Biochemist: What surface does this antibody Fv cover on its target, the BRCT domain of Orientia tsutsugamushi DNA ligase?

Structural biologist: Mostly loops, with adjoining parts of strands and helices, where hydrophobic patches lie among polar side chains. All structures and binding outcomes here are computed, not measured.

Biochemist: The target sequence is: GDNLLLSNQTIVFTGTFATVSRSEIKVQAEKLGAKVGTQVSNNTDLLVVGNKAGNKLQKAQQLGIKIINEEEWIKMVNEL

The starting design is: VH: QVQLVQSGAEVKKPGASVKVSCKAFGYFFLSYRIHWVRQAPGQGLEWVGWIFPPLGLTNYAQKFQGRVTMTRDTSISTAYMELSRLRSDDTAVYYCARMTKLPGGTQVFDYWGQGTMVTVSS VL: DIQMTQSPSSVSASVGDRVTIACRASQSIDDNLNWYQQRPGKAPQLLIYAASSLYSGVPSRFSGSGSGTDFTLTINSLQPEDFATYYCQQVYMNPWTFGGGTKLEIK

Predicted starting complex, target first:
């Protein structure tokens, strides 16, 4: 709902993550209220990149979307 | 009712710093980005940057990179903007605004603080 | 960065007039265009989002149109309280940018 920390955020995950699977990281985000997108658009608030990020990284750079890596994501989630 | 209440007017000398506060009421502060927008006297609106309160993640306009710092105190639902090495052309009203998404995902500034006049003069 | 150009920079009109204000983006932004009203001495207030959607509580005499690069705000039957400056804002690409504003003066 509106009182979850990420309830107003649309997040996209791309690449390979070292410590979690793609399905696990999606569940983490959804439990915090985020909408997890499959494509980067101007509605995307955050791109979380793992290894071997591809076209989604380039799109996020073009649109000026905030990009963080796996370590930053894990730190955020653990501190919440 | 959602409300953003900013700190009072400031008069500063060139070279000083100013820190403007923006206290949020009536909504869950942590789940919304706060943007800062300034307006020089008789001029248009200029975006300064945003902060996302849960992590303190920020994004600054290139023009202000290295001079602006945005922070927050989540325990009192307050965002801050600090601008350093002030010069006369930093004289402006500084607004905070809440970003939200409306139906269809469109991003808007739906609530604005009342503005804080910062005057930089020798 | 996407540059937003508003025209005219100012306009004088009478109560009851129809006024149009233009906003042009330096590249396509689809419908990612908001309009704000700023009355003298006040913070901006949202009028229109997604180029043509009326924000809650905004009078129906306000309307927005356009997509791509060319957008218009129209005020039908101008009222005394509509004396203000109007800004467009693109929300397609960071950094989000505003037009230079159009000051509407009532004769």
């Amino acid at each position: 709902g509106d009182n979850l920390l990420l309830s107003n955020q649309t997040i996209v995950f791309t690449g390979t993550f070292a410590t979690v699977s793609r399905s696990e990281i999606k569940v983490q985000a959804e439990k915090l209220g985020a909408k997890v997108g499959t494509q980067v658009s101007n509605n995307t608030d955050l791109l979380v990149v793992g290894n071997k990020a591809g076209n989604k990284l380039q799109k996020a750079q073009q649109l000026g979307i905030k990009i963080i890596n796996e370590e930053e994501w894990i730190k955020m989630v653990n501190e919440l | 009712q959602v409300q953003l209440v900013q700190s009072g007017a400031e008069v500063k000398k060139p070279g000083a710093s100013v820190k403007v506060s923006c206290k949020a009421f009536g909504y869950f502060f942590l789940s919304y980005r706060i943007h800062w927008v300034r307006q020089a006297p008789g001029q248009g609106l200029e975006w300064v940057g945003w902060i996302f309160p849960p992590l303190g993640l920020t994004n600054y306009a290139q023009k202000f990179q290295g001079r602006v710092t945005m922070t927050r105190d989540t325990s009192i639902s307050t965002a801050y903007m600090e601008l350093s090495r002030l010069r006369s052309d930093d004289t402006a009203v500084y607004y905070c605004a809440r970003m939200t998404k409306l139906p269809g995902g469109t991003q808007v500034f739906d609530y604005w603080g009342q503005g804080t006049m910062v005057t930089v003069s020798s | 960065d996407i540059q937003m150009t508003q025209s005219p920079s100012s306009v004088s009109a009478s109560v009851g007039d129809r006024v149009t204000i233009a906003c042009r983006a330096s590249q396509s932004i689809d419908d990612n265009l908001n309009w704000y009203q700023q009355r003298p001495g006040k913070a901006p207030q949202l009028l229109i989002y997604a180029a043509s959607s009326l924000y809650s509580g905004v009078p129906s005499r306000f309307s927005g149109s356009g997509s791509g690069t060319d957008f218009t705000l129209t005020i039908n039957s101008l009222q005394p309280e509509d004396f203000a400056t109007y800004y467009c804002q693109q929300v397609y690409m960071n950094p989000w940018t505003f037009g230079g504003g159009t000051k509407l003066e009532i004769k």

Numbering runs sequentially along each chain. Binder residues are called heavy or light, and the rest belong to the target. What happens with glycine in place of light Asn94?

Structural biologist: The asparagine makes a backbone-to-backbone hydrogen bond with Leu63, and both rests against Gly64 and bonds to its backbone. The mutant ranks worse. Glycine only grazes Leu63, probably because losing the side chain removes packing and loosens the loop.

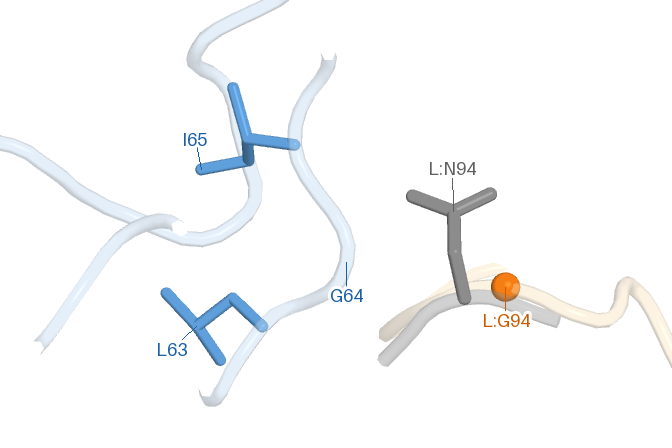
Glycine in place of light Asn94, near Leu63 and Gly64, with the old side chain gray, the new residue orange and the target blue. Only one of the repeated predictions is pictured each time, with dashes for its possible hydrogen bonds; only those that persist from model to model count as bonds in the text.

Biochemist: And tyrosine in place of heavy Phe52, with aspartate in place of heavy Leu55?

Structural biologist: The phenylalanine lies against Leu6 and Gln9, the leucine against Met76. This mutant ranks far worse. Its binding arrangement cannot be reliably predicted. A charge on that hydrophobic patch may be costly, but neither replacement can be blamed separately.

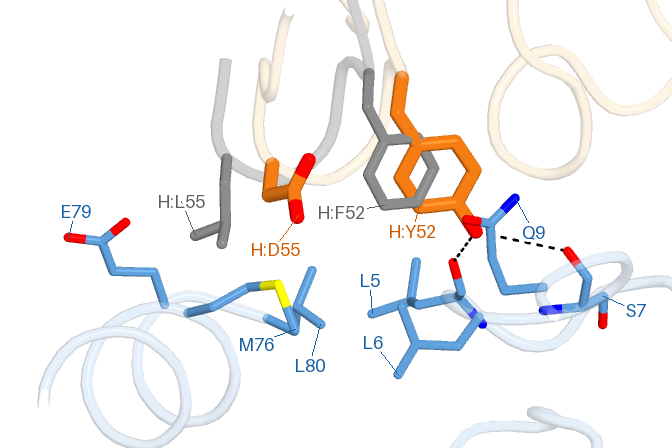
Tyrosine and aspartate in place of heavy Phe52 and Leu55, with target Leu6, Gln9 and Met76.

Biochemist: What about serine in place of heavy Phe52, with glutamine in place of heavy Thr58?

Structural biologist: The ring contacts Leu6 and Gln9, while the threonine's backbone bonds to Lys66. The ranking hardly moves. Serine just brushes Gln9, and glutamine keeps the backbone bond. New contacts from heavy Ser31 and heavy Pro54 may offset the missing ring.

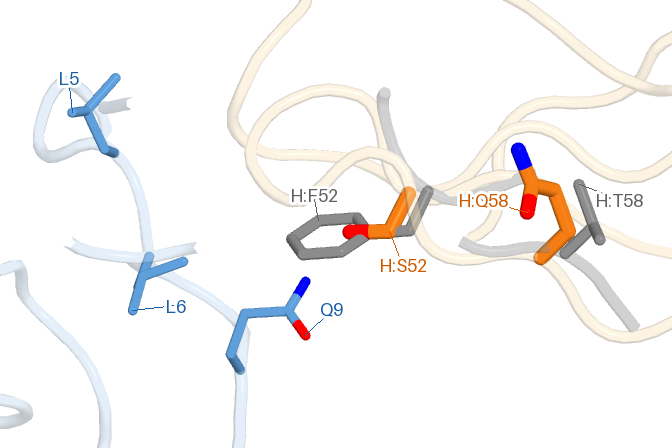
Serine and glutamine in place of heavy Phe52 and Thr58, with target Leu6 and Gln9.

Biochemist: Serine in place of heavy Lys101, together with leucine in place of light Asn94?

Structural biologist: The lysine, in CDR-H3, forms a salt bridge with Asp45 and hydrogen bonds to Thr10 and the Asn43 backbone; the asparagine holds Leu63 and Gly64. The modelled interaction gets weaker. Serine loses the lysine's bonds, and leucine loses the Gly64 bond while keeping the other contacts. The missing polar network is a plausible cause, though the replacements are not separated.

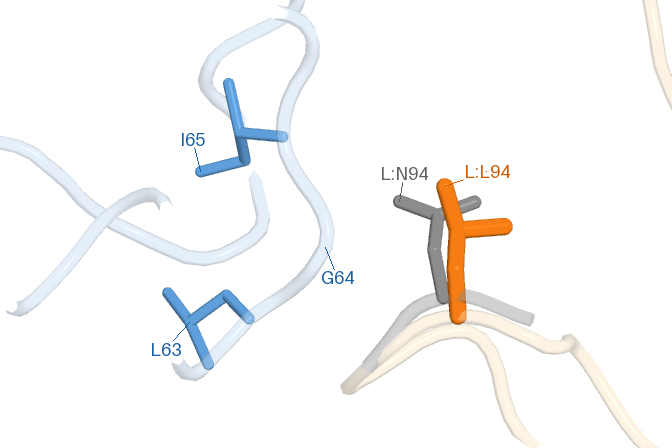
Leucine in place of light Asn94, near Leu63 and Gly64.

Biochemist: How does histidine in place of heavy Ser31 fare?

Structural biologist: The serine only skims the target's N-terminal stretch. The mutant ranks about the same. Histidine bonds to the Leu4 backbone and meets Leu5 and Ser7, but heavy Tyr32 loses Asn8 and heavy Lys101 loses Thr10, so gains and losses may cancel.

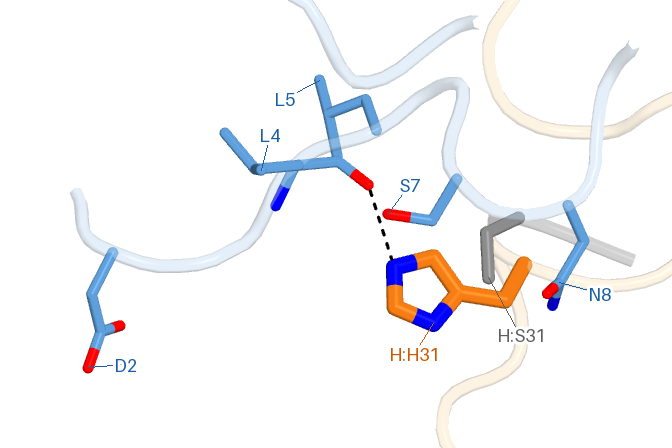
Histidine in place of heavy Ser31, near Leu4, Leu5 and Ser7.

Biochemist: And glutamine in place of heavy Arg33?

Structural biologist: This CDR-H1 arginine scarcely contacts Asp45, despite their opposite charges. The replacement is expected to enhance affinity, and the mutant becomes the best design so far. Glutamine hydrogen bonds to Gln9 and Asp45, while heavy Leu55 gains Leu80 and heavy Leu57 gains Leu46. The shorter amide apparently fits where arginine cannot pair well.

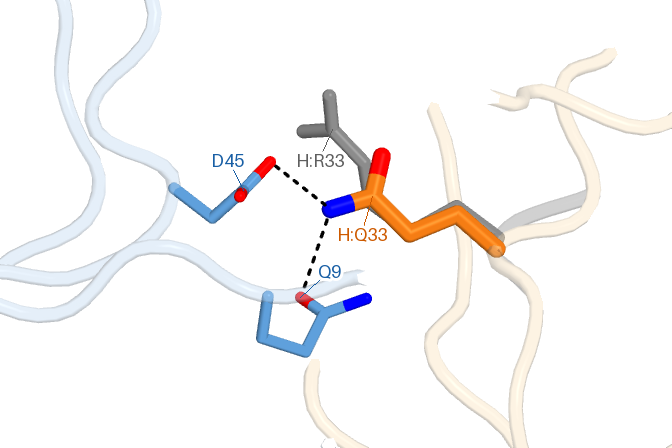
Glutamine in place of heavy Arg33, near Gln9 and Asp45.

Biochemist: On that background, what does tyrosine in place of light Asn94 do?

Structural biologist: The asparagine still bonds to the backbones of Leu63 and Gly64. Tyrosine outperforms it in silico and is carried forward too. It keeps the Leu63 bond and lies against Gly64 without bonding to it. A flat ring may cover glycine's exposed backbone well, though the contacts alone don't explain the gain.

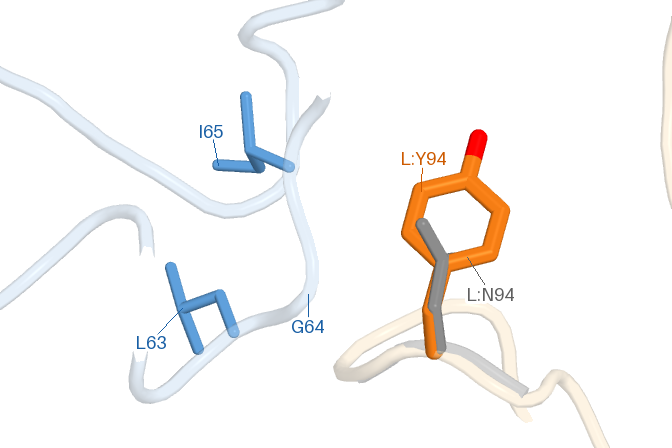
Tyrosine in place of light Asn94, near Leu63 and Gly64.

Biochemist: Leucine in place of heavy Tyr32?

Structural biologist: The tyrosine leans on Asn8. This mutant is about level with the best design so far, and such ties are not kept. Leucine also leans on Asn8, suggesting that this contact needs no aromatic ring.

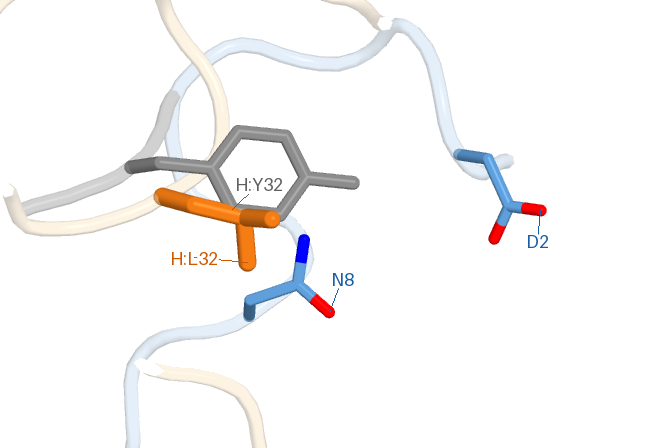
Leucine in place of heavy Tyr32, near Asp2 and Asn8.

Biochemist: What about threonine in place of light Val91?

Structural biologist: The valine bonds to Asn42 through its backbone. Predicted affinity is essentially unchanged. Threonine has a similar shape and keeps that bond, which probably accounts for the tie.

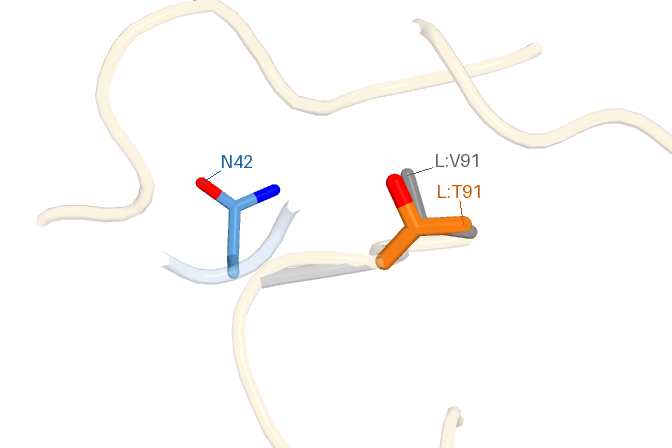
Threonine in place of light Val91, near Asn42.

Biochemist: And glycine in place of heavy Ser31?

Structural biologist: In the best design so far, the serine bonds to the Asp2 backbone, and its own backbone bonds to Asn8. The ranking holds steady. Glycine retains only the Asn8 bond, so the hydroxyl seems dispensable.

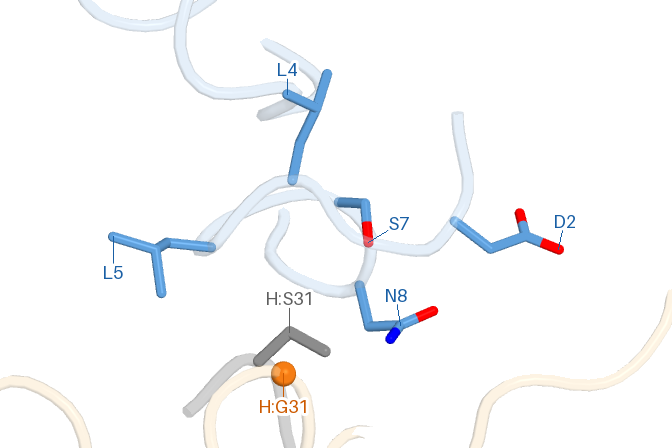
Glycine in place of heavy Ser31, near Asp2 and Asn8.

Biochemist: How about leucine in place of heavy Gln33, with tyrosine in place of heavy Thr58?

Structural biologist: The glutamine bonds to Gln9 and Asp45, the threonine's backbone to Lys66. This mutant is inferior by the score. Tyrosine preserves the backbone bond, but leucine's side chain cannot hydrogen bond and hardly reaches either partner. That loss is the likelier cause, although tyrosine may contribute.

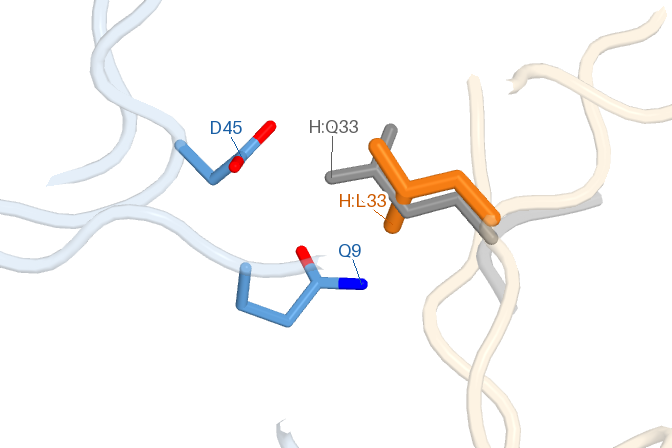
Leucine in place of heavy Gln33, near Gln9 and Asp45.

Biochemist: Isoleucine in place of light Met93, with asparagine in place of light Tyr94?

Structural biologist: The methionine rests on Leu63; the tyrosine pairs backbones with Leu63 and covers Gly64. The combination underperforms in silico. Isoleucine still meets Leu63, and asparagine restores the Gly64 bond. This fits the earlier preference for tyrosine despite asparagine's extra bond, but isoleucine's share is unknown.

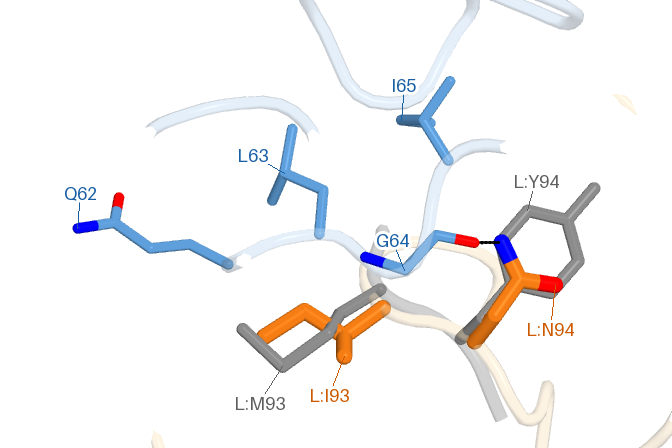
Isoleucine and asparagine in place of light Met93 and Tyr94, near target Leu63 and Gly64.

Biochemist: What does lysine in place of heavy Phe52 do?

Structural biologist: The ring sits against Leu6 and Gln9. The modelled interaction gets much weaker. Lysine bonds to Gln9 and the Asp45 backbone, but gives up Leu6, and heavy Gln33 loses its Gln9 bond. Burying a charge beside hydrophobic surface probably costs more than the new bonds repay.

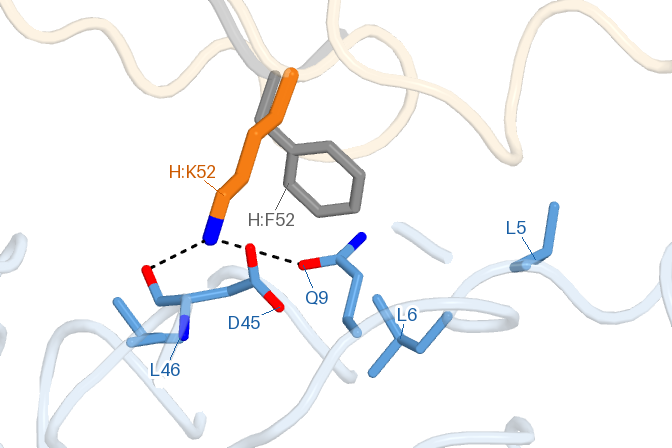
Lysine in place of heavy Phe52, near Leu6, Gln9 and Asp45.

Biochemist: And tyrosine in place of heavy Ser31?

Structural biologist: The serine bonds to Asp2 and Asn8. The mutant ranks much the same. Tyrosine keeps the backbone bond to Asn8 and trades Asp2 for contact with Leu5. The position seems to tolerate very different sizes.

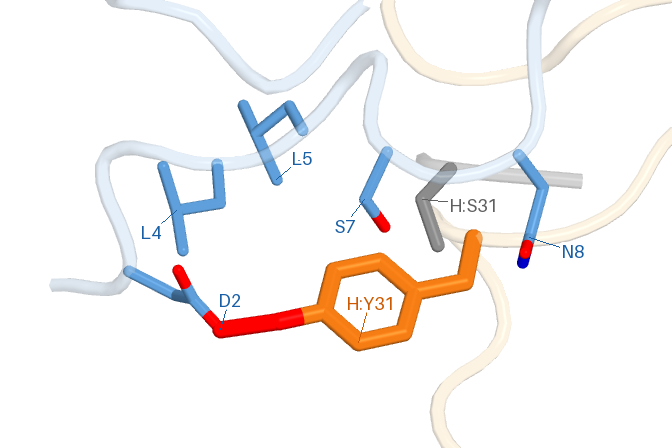
Tyrosine in place of heavy Ser31, near Leu5 and Asn8.

Biochemist: What about leucine in place of heavy Phe52, with alanine in place of heavy Pro54?

Structural biologist: The phenylalanine contacts Leu6 and Gln9, and the proline contacts Leu5. The mutant ranks better, and both replacements stay. Leucine keeps Gln9, alanine keeps Leu5, and heavy Leu55 takes over Leu6. Heavy Ser31 exchanges its Asp2 bond for new ones to Asn8 and Gln9. CDR-H2 may settle more comfortably, but neither replacement can be credited alone.

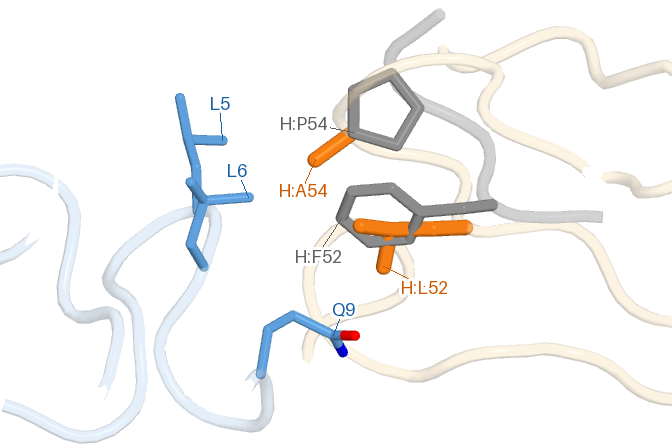
Leucine and alanine in place of heavy Phe52 and Pro54, near target Leu5, Leu6 and Gln9.

Biochemist: Which design ranks best overall?

Structural biologist: That one, which ranks far better than the start. It carries heavy Gln33, heavy Leu52, heavy Ala54 and light Tyr94: VH: QVQLVQSGAEVKKPGASVKVSCKAFGYFFLSYQIHWVRQAPGQGLEWVGWILPALGLTNYAQKFQGRVTMTRDTSISTAYMELSRLRSDDTAVYYCARMTKLPGGTQVFDYWGQGTMVTVSS VL: DIQMTQSPSSVSASVGDRVTIACRASQSIDDNLNWYQQRPGKAPQLLIYAASSLYSGVPSRFSGSGSGTDFTLTINSLQPEDFATYYCQQVYMYPWTFGGGTKLEIK

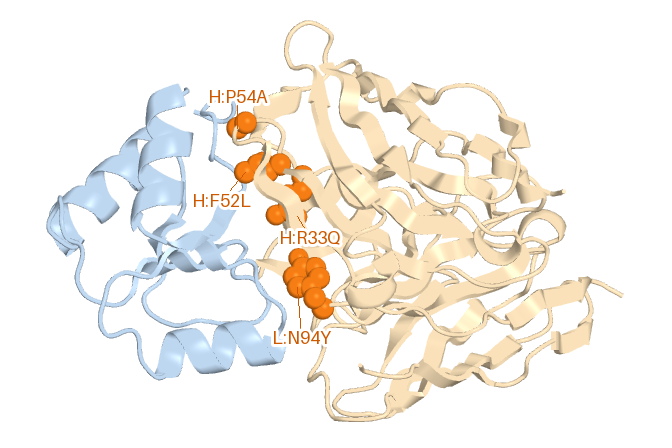
The final complex, with the target pale blue, the binder pale orange and side chains that differ from the start as orange spheres.

Biochemist: So what does this target want from a binder?

Structural biologist: The predictions favor polar partners around Gln9 and Asp45: glutamine at heavy 33 and probably lysine at heavy 101. Hydrophobic side chains cover the rest, with heavy Phe28 and heavy Leu30 on Leu5, and heavy Leu55 and heavy Leu57 around Met76. Leucine at heavy 52 paired with alanine at heavy 54 is favored, as is tyrosine at light 94 over Gly64. Heavy 31, heavy 32 and light 91 tolerate the replacements tried. The predictions argue against lysine at heavy 52 and glycine at light 94, and less certainly against aspartate at heavy 55 or a nonpolar side chain at heavy 33.